# Side-chain substitutions in a minibinder for TsaB

The target is the tRNA threonylcarbamoyladenosine biosynthesis protein TsaB.

Target sequence: MSTRILAIDTATEACSVALYNTASSDKAGETLAYFELCAREHTQRILPMVEQILAQAGLALNQLDALAFGRGPGSFTGVRIGIGIAQGLAFGAELPLLPISTLQTMAQGAYRETGAERVLAAIDARMGEVYWGQFTRESAGVWAGEATEVVIKPEQLVEREATYEGRWATVGTGWQTYPQLLGSTAAELVSGNILLPHAEDMLPLALAAWERGVRVRAEQAEPTYLRNEVTWKKLPGR

Starting binder sequence: EDELDEFRQAFENQLETLSEEDPDFDFESFAKLVNRVVSRHFKPGDDEDNSDKFYRRRLEAFKKFLKEL

Structure prediction before any mutation:
Amino acid sequence: MSTRILAIDTATEACSVALYNTASSDKAGETLAYFELCAREHTQRILPMVEQILAQAGLALNQLDALAFGRGPGSFTGVRIGIGIAQGLAFGAELPLLPISTLQTMAQGAYRETGAERVLAAIDARMGEVYWGQFTRESAGVWAGEATEVVIKPEQLVEREATYEGRWATVGTGWQTYPQLLGSTAAELVSGNILLPHAEDMLPLALAAWERGVRVRAEQAEPTYLRNEVTWKKLPGR
Amino acid sequence: EDELDEFRQAFENQLETLSEEDPDFDFESFAKLVNRVVSRHFKPGDDEDNSDKFYRRRLEAFKKFLKEL
């Protein structure tokens, strides 16, 4: 069965697109991907990148089955640009949307880069906080840990170190911004070799969602708003 | 019509906030780029009478929506 999914991400300072095409047997694999650092140029760069990847694949937009987008958490502006682009493209081409977590995307990236199946993701959320997630790989494109996504202060994470026993890969900018996290946990931390989410790593997540029947209409796409709701609730201990 | 109105409301909600948070955001340029990509990369289906009328009608509705914003 052929499946054609385009993924776009603008949730951080990068622009990336990726295309999964099961009908493309003559290329060096079934995945195409482009990635650029493009801070503050997301609106100028992401659409040309979409055009380029479609041209390389020889596909029209309406020949896709779905469009995956980074639903956050991440840059407020970047996430909304990505959602707006996804909404416009999906409405115009009559495509369903697949919302994909930015934090899970980085966890999937660590798996691709290092084989890591246990990942601690942290994005610098500014104002002394990080967007955080703790992910354990269950199967291809499926990670447990979405319920752990939270905005939290680094010192509160240090207080929870017992929940991170064993070996964990680190991904995301939060580990650079708050290096004290590296030295204050009982867990053995190794680099997952991922700083920013890549649309390439959204594809396994999107395929799993597609197989489970996820279909979001363009008018129903929304970003994840972790800061306002989770900051008021105590995070569960482990 | 109701689908277009729902899409318009959702799209406006996403981008209205963006315009307020980023004064350099140019909504008209954004809309033109999105419209261009859809126009250039849409292949009419054989079962739709292979009609440019259907394609152009949907695209014109989208362009009208964007201009009203």
């Amino acid at each position: 069965m052929s499946t054609r999914i385009l993924a776009i991400d603008t949730a951080t300072e990068a622009c990336s697109v990726a295309l999964y095409n099961t009908a493309s047997s003559d290329k060096a694999g079934e995945t195409l991907a482009y990635f650029e650092l493009c801070a503050r140029e997301h609106t100028q760069r992401i659409l040309p990148m979409v055009e380029q990847i479609l041209a390389q694949a020889g596909l029209a937009l309406n020949q896709l089955d779905a469009l995956a987008f980074g639903r956050g958490p991440g840059s407020f502006t970047g996430v909304r640009i990505g959602i707006g682009i996804a909404q416009g493209l999906a409405f115009g081409a009559e495509l369903p949307l697949l919302p994909i977590s930015t934090l899970q995307t980085m966890a999937q990236g660590a798996y691709r880069e290092t084989g890591a199946e246990r990942v601690l993701a942290a994005i610098d959320a500014r104002m002394g906080e990080v967007y955080w997630g703790q992910f354990t790989r269950e199967s291809a494109g499926v990670w447990a840990g979405e319920a752990t996504e939270v905005v939290i202060k680094p010192e509160q994470l240090v207080e929870r170190e017992a929940t991170y026993e064993g070996r964990w890969a680190t991904v995301g900018t939060g580990w650079q911004t708050y290096p004290q996290l590296l030295g204050s946990t009982a867990a053995e931390l190794v680099s997952g070799n991922i700083l920013l989410p890549h649309a390439e790593d959204m594809l396994p997540l999107a395929l799993a969602a597609w197989e489970r029947g996820v279909r979001v209409r363009a008018e129903q796409a929304e970003p994840t708003y972790l800061r306002n709701e989770v900051t008021w609730k105590k995070l569960p201990g482990r | 019509e109701d689908e277009l109105d729902e899409f318009r409301q959702a799209f406006e909600n996403q981008l209205e906030t963006l315009s307020e948070e980023d004064p350099d955001f140019d909504f008209e340029s954004f809309a033109k780029l999105v419209n261009r990509v859809v126009s250039r990369h849409f292949k009419p289906g054989d079962d739709e009478d292979n009609s440019d009328k259907f394609y152009r009608r949907r695209l014109e509705a989208f362009k009208k929506f964007l201009k009203e914003l």

All structures and outcomes here were computed, and none was measured experimentally.

## E6F, L18I and V38L

Together, E6F, L18I and V38L improved predicted binding over the starting design, and this became the reference. The start had no reliable pose. Now Ile18, in the binder's first helix, packed against the target's Arg80 and Ile81, while Leu38, in the second, met the target's Leu89 and Gly92. Phe6 made no consistent contact. The added hydrophobic packing may have settled the binder, though no single substitution could be credited.

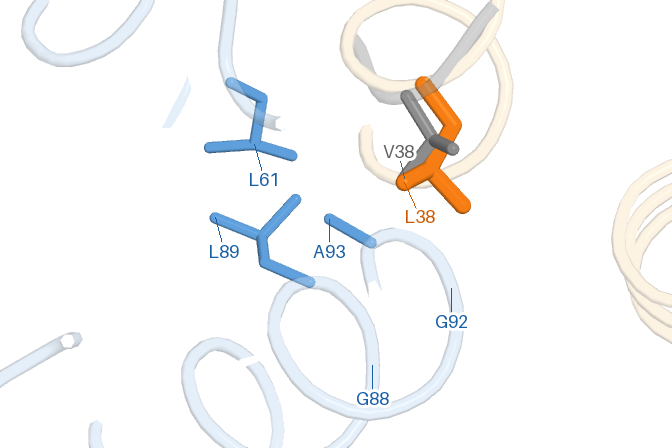
V38L near the target's Gly88, Leu89 and Gly92, with the old side chain gray, the new one orange and target residues blue. In every panel, a dashed line is a polar contact in that particular model; the discussion ignores those that don't recur across predictions.

## E3D and F7L

Following E3D and F7L, the modelled complex was far less stable, with no dependable pose. In the reference, the binder's Phe7 lay against the target's Gln87, Phe91, Ala218 and Glu219, whereas Glu3 only grazed the target. Losing the broad aromatic ring was the likelier cause.

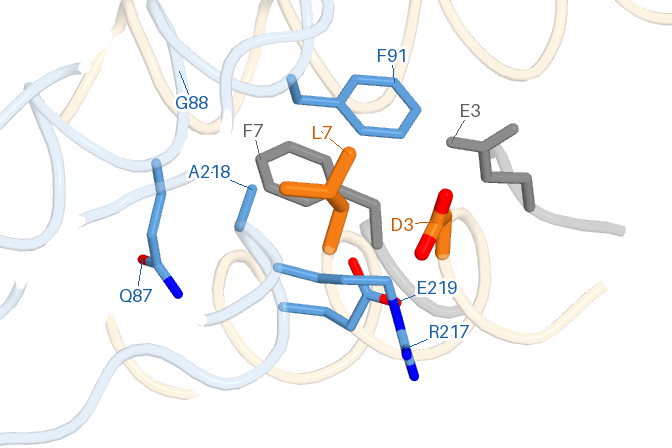
F7L and E3D, overlaid on the earlier pose, near the target's Gln87, Phe91 and Glu219.

## D24K and L38F

D24K with L38F was predicted to leave the binder much less able to bind, and no convincing pose emerged. The binder's loop residue Asp24 had made no lasting contact, but Leu38 had rested on the target's Leu89 and Gly92. Phenylalanine may have been too bulky for that spot.

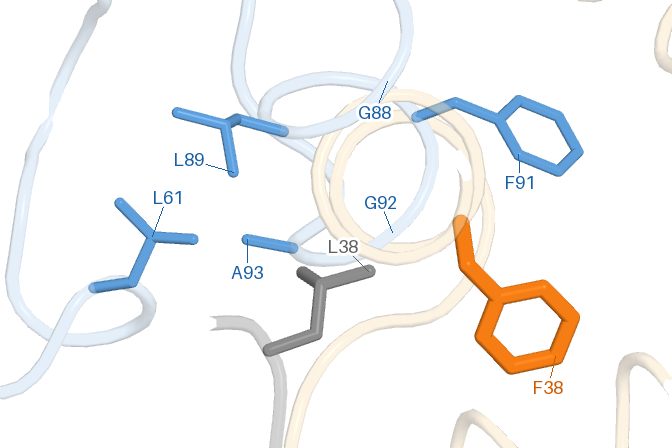
L38F, overlaid on the earlier pose, near the target's Leu89 and Gly92.

## R8L, E16K and H41N

With R8L, E16K and H41N, predicted affinity rose, and this design became the reference. Binder positions 8 and 16 made no regular contact before or after. Like histidine, Asn41 hydrogen-bonded to the target's Glu51, packed on Leu54 and paired backbone to backbone with Leu61. It also traded packing on Glu51 for packing on Leu61. A compact amide appeared to suit this partly polar site, although the binder's Arg40 lost its salt bridge to Glu51.

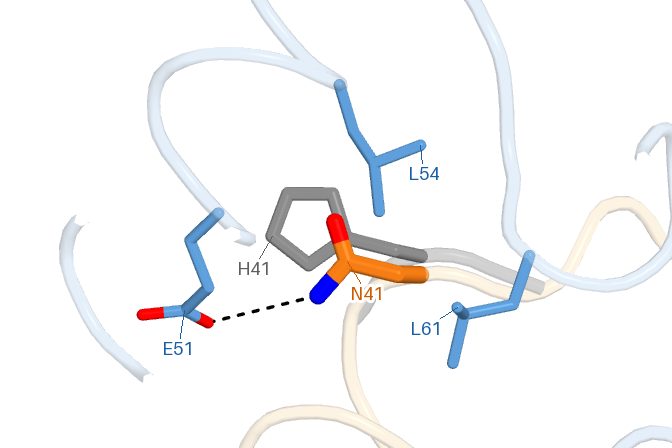
H41N beside the target's Glu51, Leu54 and Leu61.

## F6Q, E21S and L33V

Modelled engagement waned with F6Q, E21S and L33V, so the reference stayed. Each new binder residue kept its predecessor's target partner: Gln6 with Glu219, Ser21 with Phe76 and Val33 with Leu47. Ser21 even added a hydrogen bond to the target's Thr77. However, the binder's Phe7 and Phe11 lost packing on Glu219 and Gln87, respectively. The next design lost those too at no net cost, so the contacts left this decline unexplained.

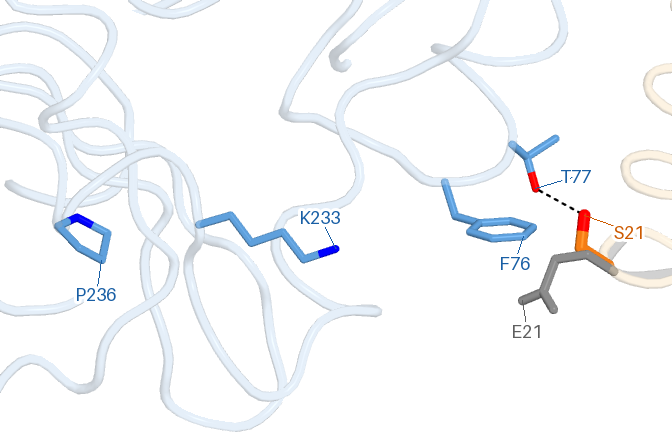
E21S beside the target's Phe76 and Thr77.

## E20D, L33A and R36D

With E20D, L33A and R36D in place, predicted binding was about the same, and the reference was retained. Binder position 20 remained without a partner, Ala33 barely reached the target's Leu47, and Asp36 gave up arginine's salt bridge to the target's Glu51. The binder's Arg40 bridged to Glu51 instead, and its Phe7 and Phe30 found new packing, perhaps compensating.

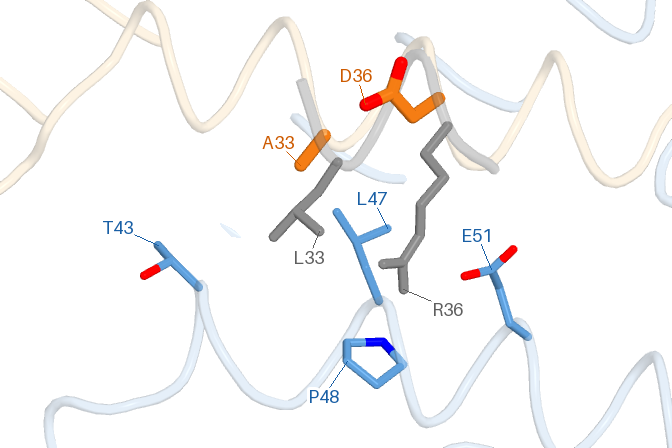
L33A and R36D near the target's Leu47 and Glu51.

## E3A, L4K and R36K

The predicted effect of E3A, L4K and R36K was a large reduction in binding. Binder position 3 stayed marginal. Leu4 had packed on the target's Phe91, which Lys4 merely brushed, and Lys36 did not keep the salt bridge to Glu51. The binder's Tyr55 also lost its hold on the target's Gly92 and Glu94. Since the bridge had just proved dispensable, replacing a hydrophobic contact with a charge at position 4 was a plausible contributor.

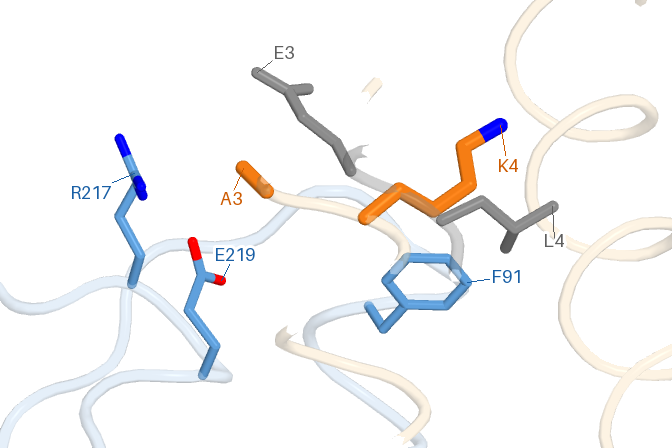
E3A and L4K near the target's Phe91, Arg217 and Glu219.

## L33A, V34T and N41K

Following L33A, V34T and N41K, the computed complex was less stable. The binder's Ala33 still met the target's Leu47, but the more polar Thr34 lost valine's packing on Gly88. Lys41 gave up asparagine's hydrogen bonds and packing around the target's Glu51, Leu54 and Leu61. L33A had been tolerated earlier, which pointed toward the other two substitutions.

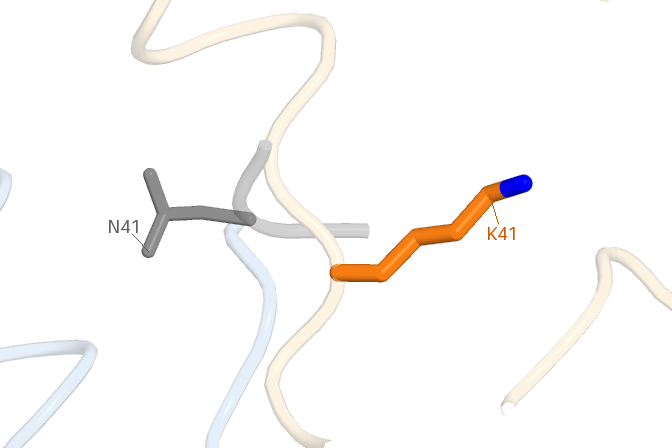
N41K, with the old binder overlaid on the new pose and no target residue near enough to draw.

## T17Y, V37K and L38F

T17Y, V37K and L38F were expected to leave the binder far less able to bind, and its pose became uncertain. The binder's Thr17 had packed on the target's Phe76 and Arg80, Val37 on Leu47, Glu51 and Leu89, and Leu38 on Leu89 and Gly92. Two bulky rings and a charge among leucines could each have disrupted the fit.

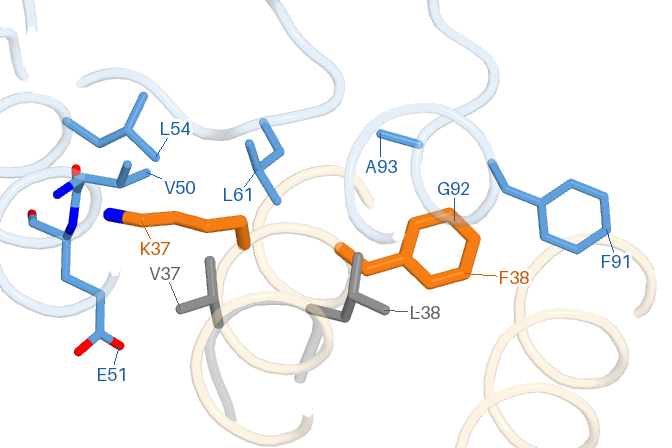
V37K and L38F, overlaid on the earlier pose, near the target's Glu51, Leu54 and Gly92.

## L4F, L38F and R58K

Predicted affinity sank far below the reference with L4F, L38F and R58K, leaving no trustworthy pose. The binder's Leu4 and third-helix Arg58 had both touched the target's Phe91, with Arg58 also forming a salt bridge to Glu94. Every design containing L38F lost its pose, suggesting crowding near Gly92, though it was never tested alone.

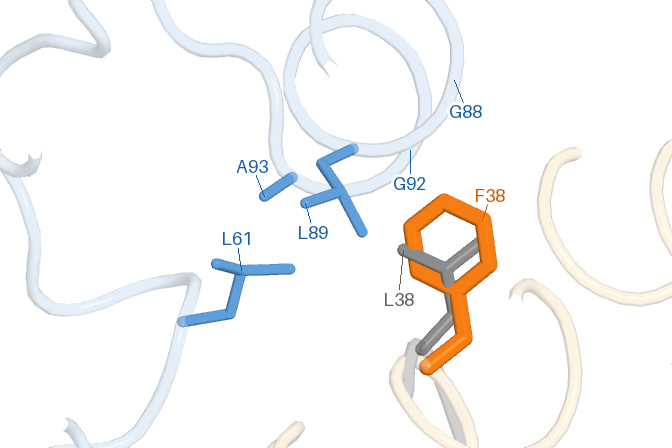
L38F near the target's Gly88, Leu89 and Gly92.

## T17V, R36T and R40E

Engagement by the T17V, R36T and R40E design weakened in the prediction. The binder's Val17 kept the target's Phe76 but lost Arg80. Thr36 dropped the salt bridge to the target's Glu51, and Glu40 put a negative charge near that same glutamate. Removing both arginines probably turned attraction into repulsion.

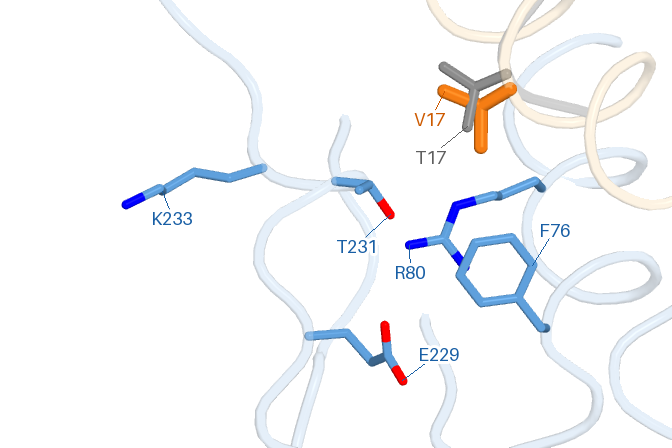
T17V near the target's Phe76 and Arg80.

## F30Y, F42Y and F62L

Carrying F30Y, F42Y and F62L, the binder was predicted to bind far worse. Tyr30 gained a hydrogen bond to the backbone of the target's Ile85 but lost packing on Gly84. Tyr42 kept the target's Asn62 while losing Leu61 and Ala93, and the binder's Leu62 lost phenylalanine's contacts with Gly88 and Phe91. The new bond apparently could not repay so much lost packing.

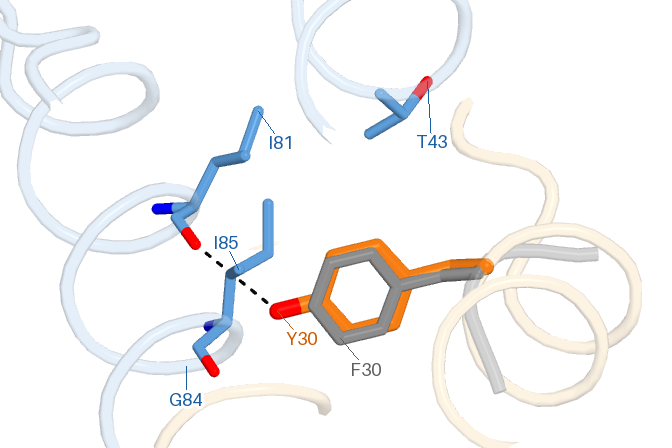
F30Y near the target's Thr43, Gly84 and Ile85.

## V37A, R58Q and L59I

V37A, R58Q and L59I sharply reduced predicted binding, and no clear pose remained. Alanine shortened the binder's Val37, which had reached the target's Leu47, Glu51 and Leu89. Glutamine removed the charge that paired with the target's Glu94, and isoleucine reshaped a side chain that had rested on Gly92. Any of these could have mattered.

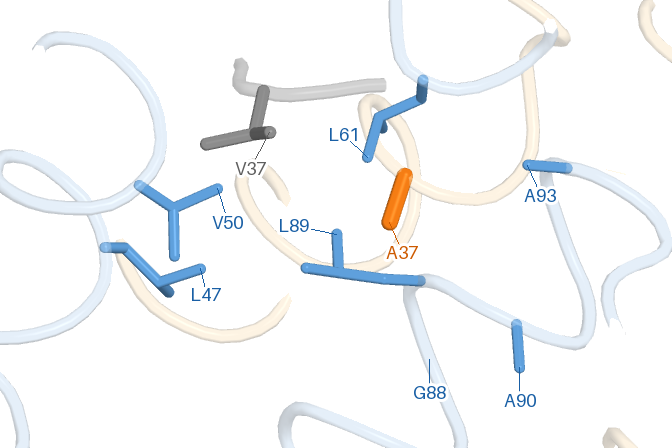
V37A, overlaid on the earlier pose, near the target's Leu47, Val50 and Leu89.

## N13K and F42V

Following N13K and F42V, the modelled complex was far more stable, and this design became the reference. Binder position 13 had no stable contact either way. In the loop after the second helix, Val42 kept phenylalanine's target partners, Leu61, Asn62 and Ala93, while the binder's Lys43 gained packing on Ala60. A smaller side chain may have let the loop sit better, but contacts were lost elsewhere, and the size of the gain remained unexplained.

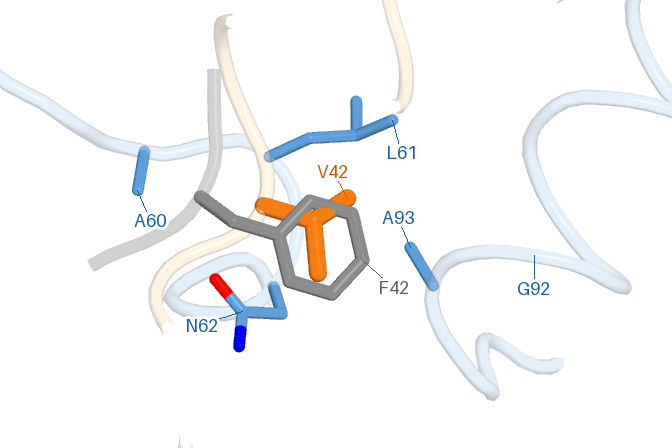
F42V beside the target's Leu61, Asn62 and Ala93.

## F25Q, N41Q and K43D

F25Q, N41Q and K43D were predicted to leave the binder much less able to bind. Gln25, in a binder loop, replaced glancing contacts with packing and hydrogen bonds around the target's Thr43. However, the longer Gln41 lost the hydrogen bond to the target's Glu51, and Asp43 lost packing on Ala60. Several first-helix contacts also disappeared, and together these losses seemingly outweighed the gains.

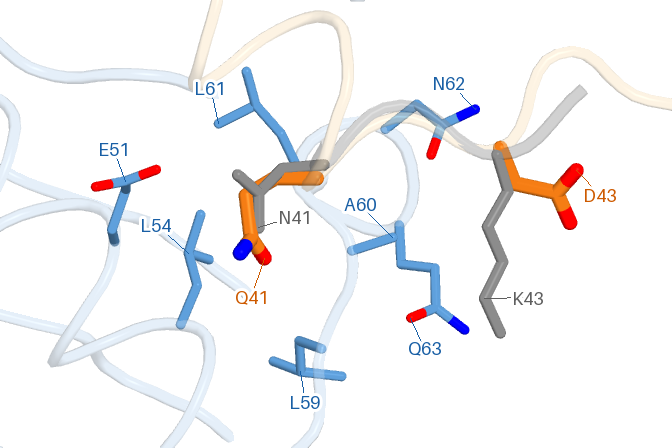
N41Q and K43D near the target's Glu51, Ala60 and Asn62.

## F11L, T17L and F62L

With F11L, T17L and F62L, predicted affinity fell far below the reference. The binder's Leu11 kept the target's Gly84 and Gln87, and Leu17 kept Phe76 and Arg80. Leu62, however, lost the target's Phe91 and scarcely reached Gly88, while the binder's Leu59 came off Gly92. As in the earlier F62L design, leucine seemed unable to cover the ring's footprint.

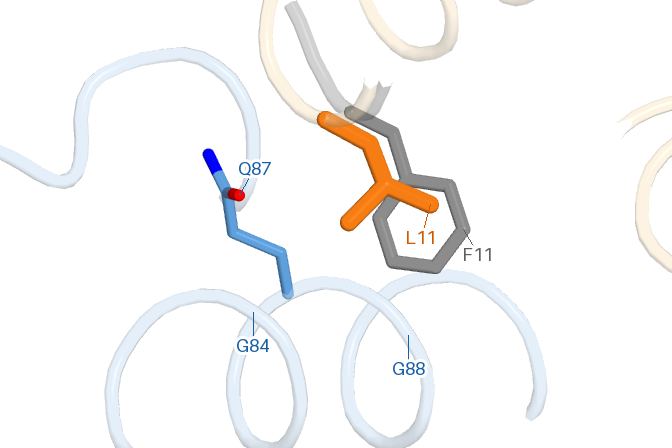
F11L near the target's Gly84, Gln87 and Gly88.

## E3H, V37L and R40G

Computed engagement dropped steeply with E3H, V37L and R40G. Binder positions 3 and 40 touched the target only lightly before and after. Leu37 exchanged the target's Leu47 for Val50, and first-helix contacts with Phe76, Ile83 and Glu219 vanished. The larger leucine may have shifted the binder, and glycine may have loosened its second helix.

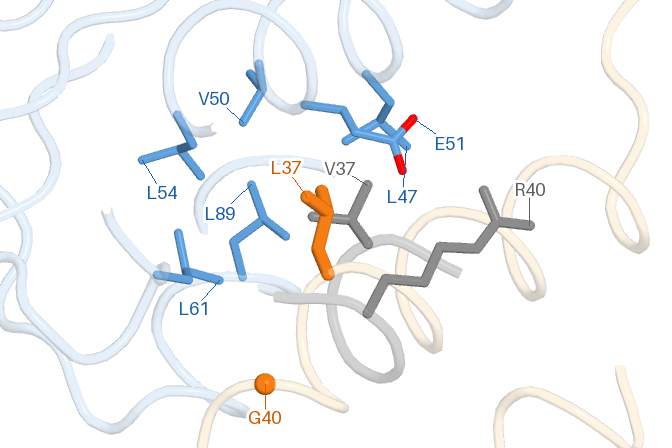
V37L and R40G near the target's Leu47, Val50 and Glu51.

## R36K and F62Y

With R36K and F62Y in place, the binder was expected to bind far worse. Lys36 again lost the salt bridge to the target's Glu51. The binder's Tyr62 kept Gly88 and Phe91, adding packing on Gly92 and a hydrogen bond to the Gly88 backbone, while Val42 lost Ala93. Burying a hydroxyl may have been costly, but the contacts did not clearly account for so large a drop.

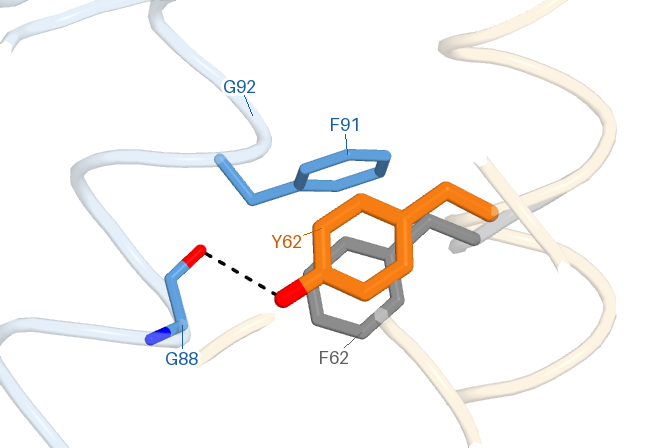
F62Y near the target's Gly88, Phe91 and Gly92.

## The best design and what TsaB wants

The best design was the reference established by N13K and F42V, which also carried E6F, R8L, E16K, L18I, V38L and H41N. It had a confidently modelled interface and far better predicted binding than the start.

Its sequence: EDELDFFLQAFEKQLKTISEEDPDFDFESFAKLVNRVLSRNVKPGDDEDNSDKFYRRRLEAFKKFLKEL

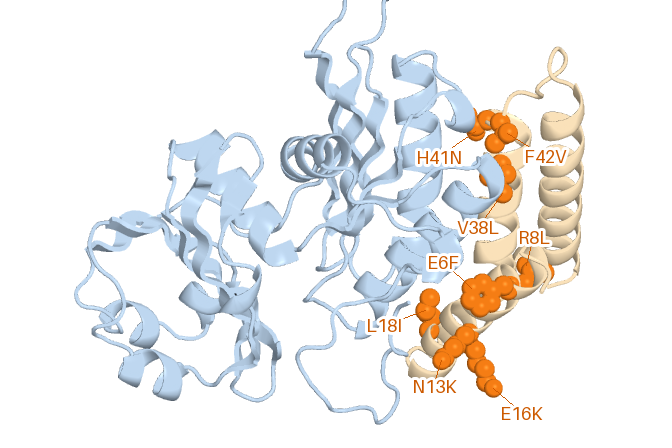
The whole complex, with the target pale blue, the binder pale orange and side chains that differ from the start as orange spheres.

Because substitutions always came in groups, preferences at individual positions remain inferences. The predictions favored closely fitted hydrophobic side chains along the target helix bearing Gly84, Gly88 and Gly92, where glycine leaves the backbone accessible. The binder covered this stretch and the target's Phe91 with phenylalanines at 7, 11, 30 and 62, leucines at 4, 38 and 59, and valine at 34. Its Thr17 and Ile18 extended the interface toward the target's Phe76, Arg80 and Ile81.

Near the target's Leu47, Glu51 and Leu61, the predictions favored compact binder residues: valine at 37, asparagine at 41 for its hydrogen bonds, and valine at 42. The binder's Arg36 offered Glu51 a salt bridge, although one design did without it when Arg40 stepped in.

The models argued against phenylalanine at binder position 38, leucine at 7 or 62, lysine at 4 or 37, longer side chains at 41, and an acid at 40. Added hydrogen bonds did not rescue the designs that gained them, so the predictions favored preserving the snug hydrophobic fit first.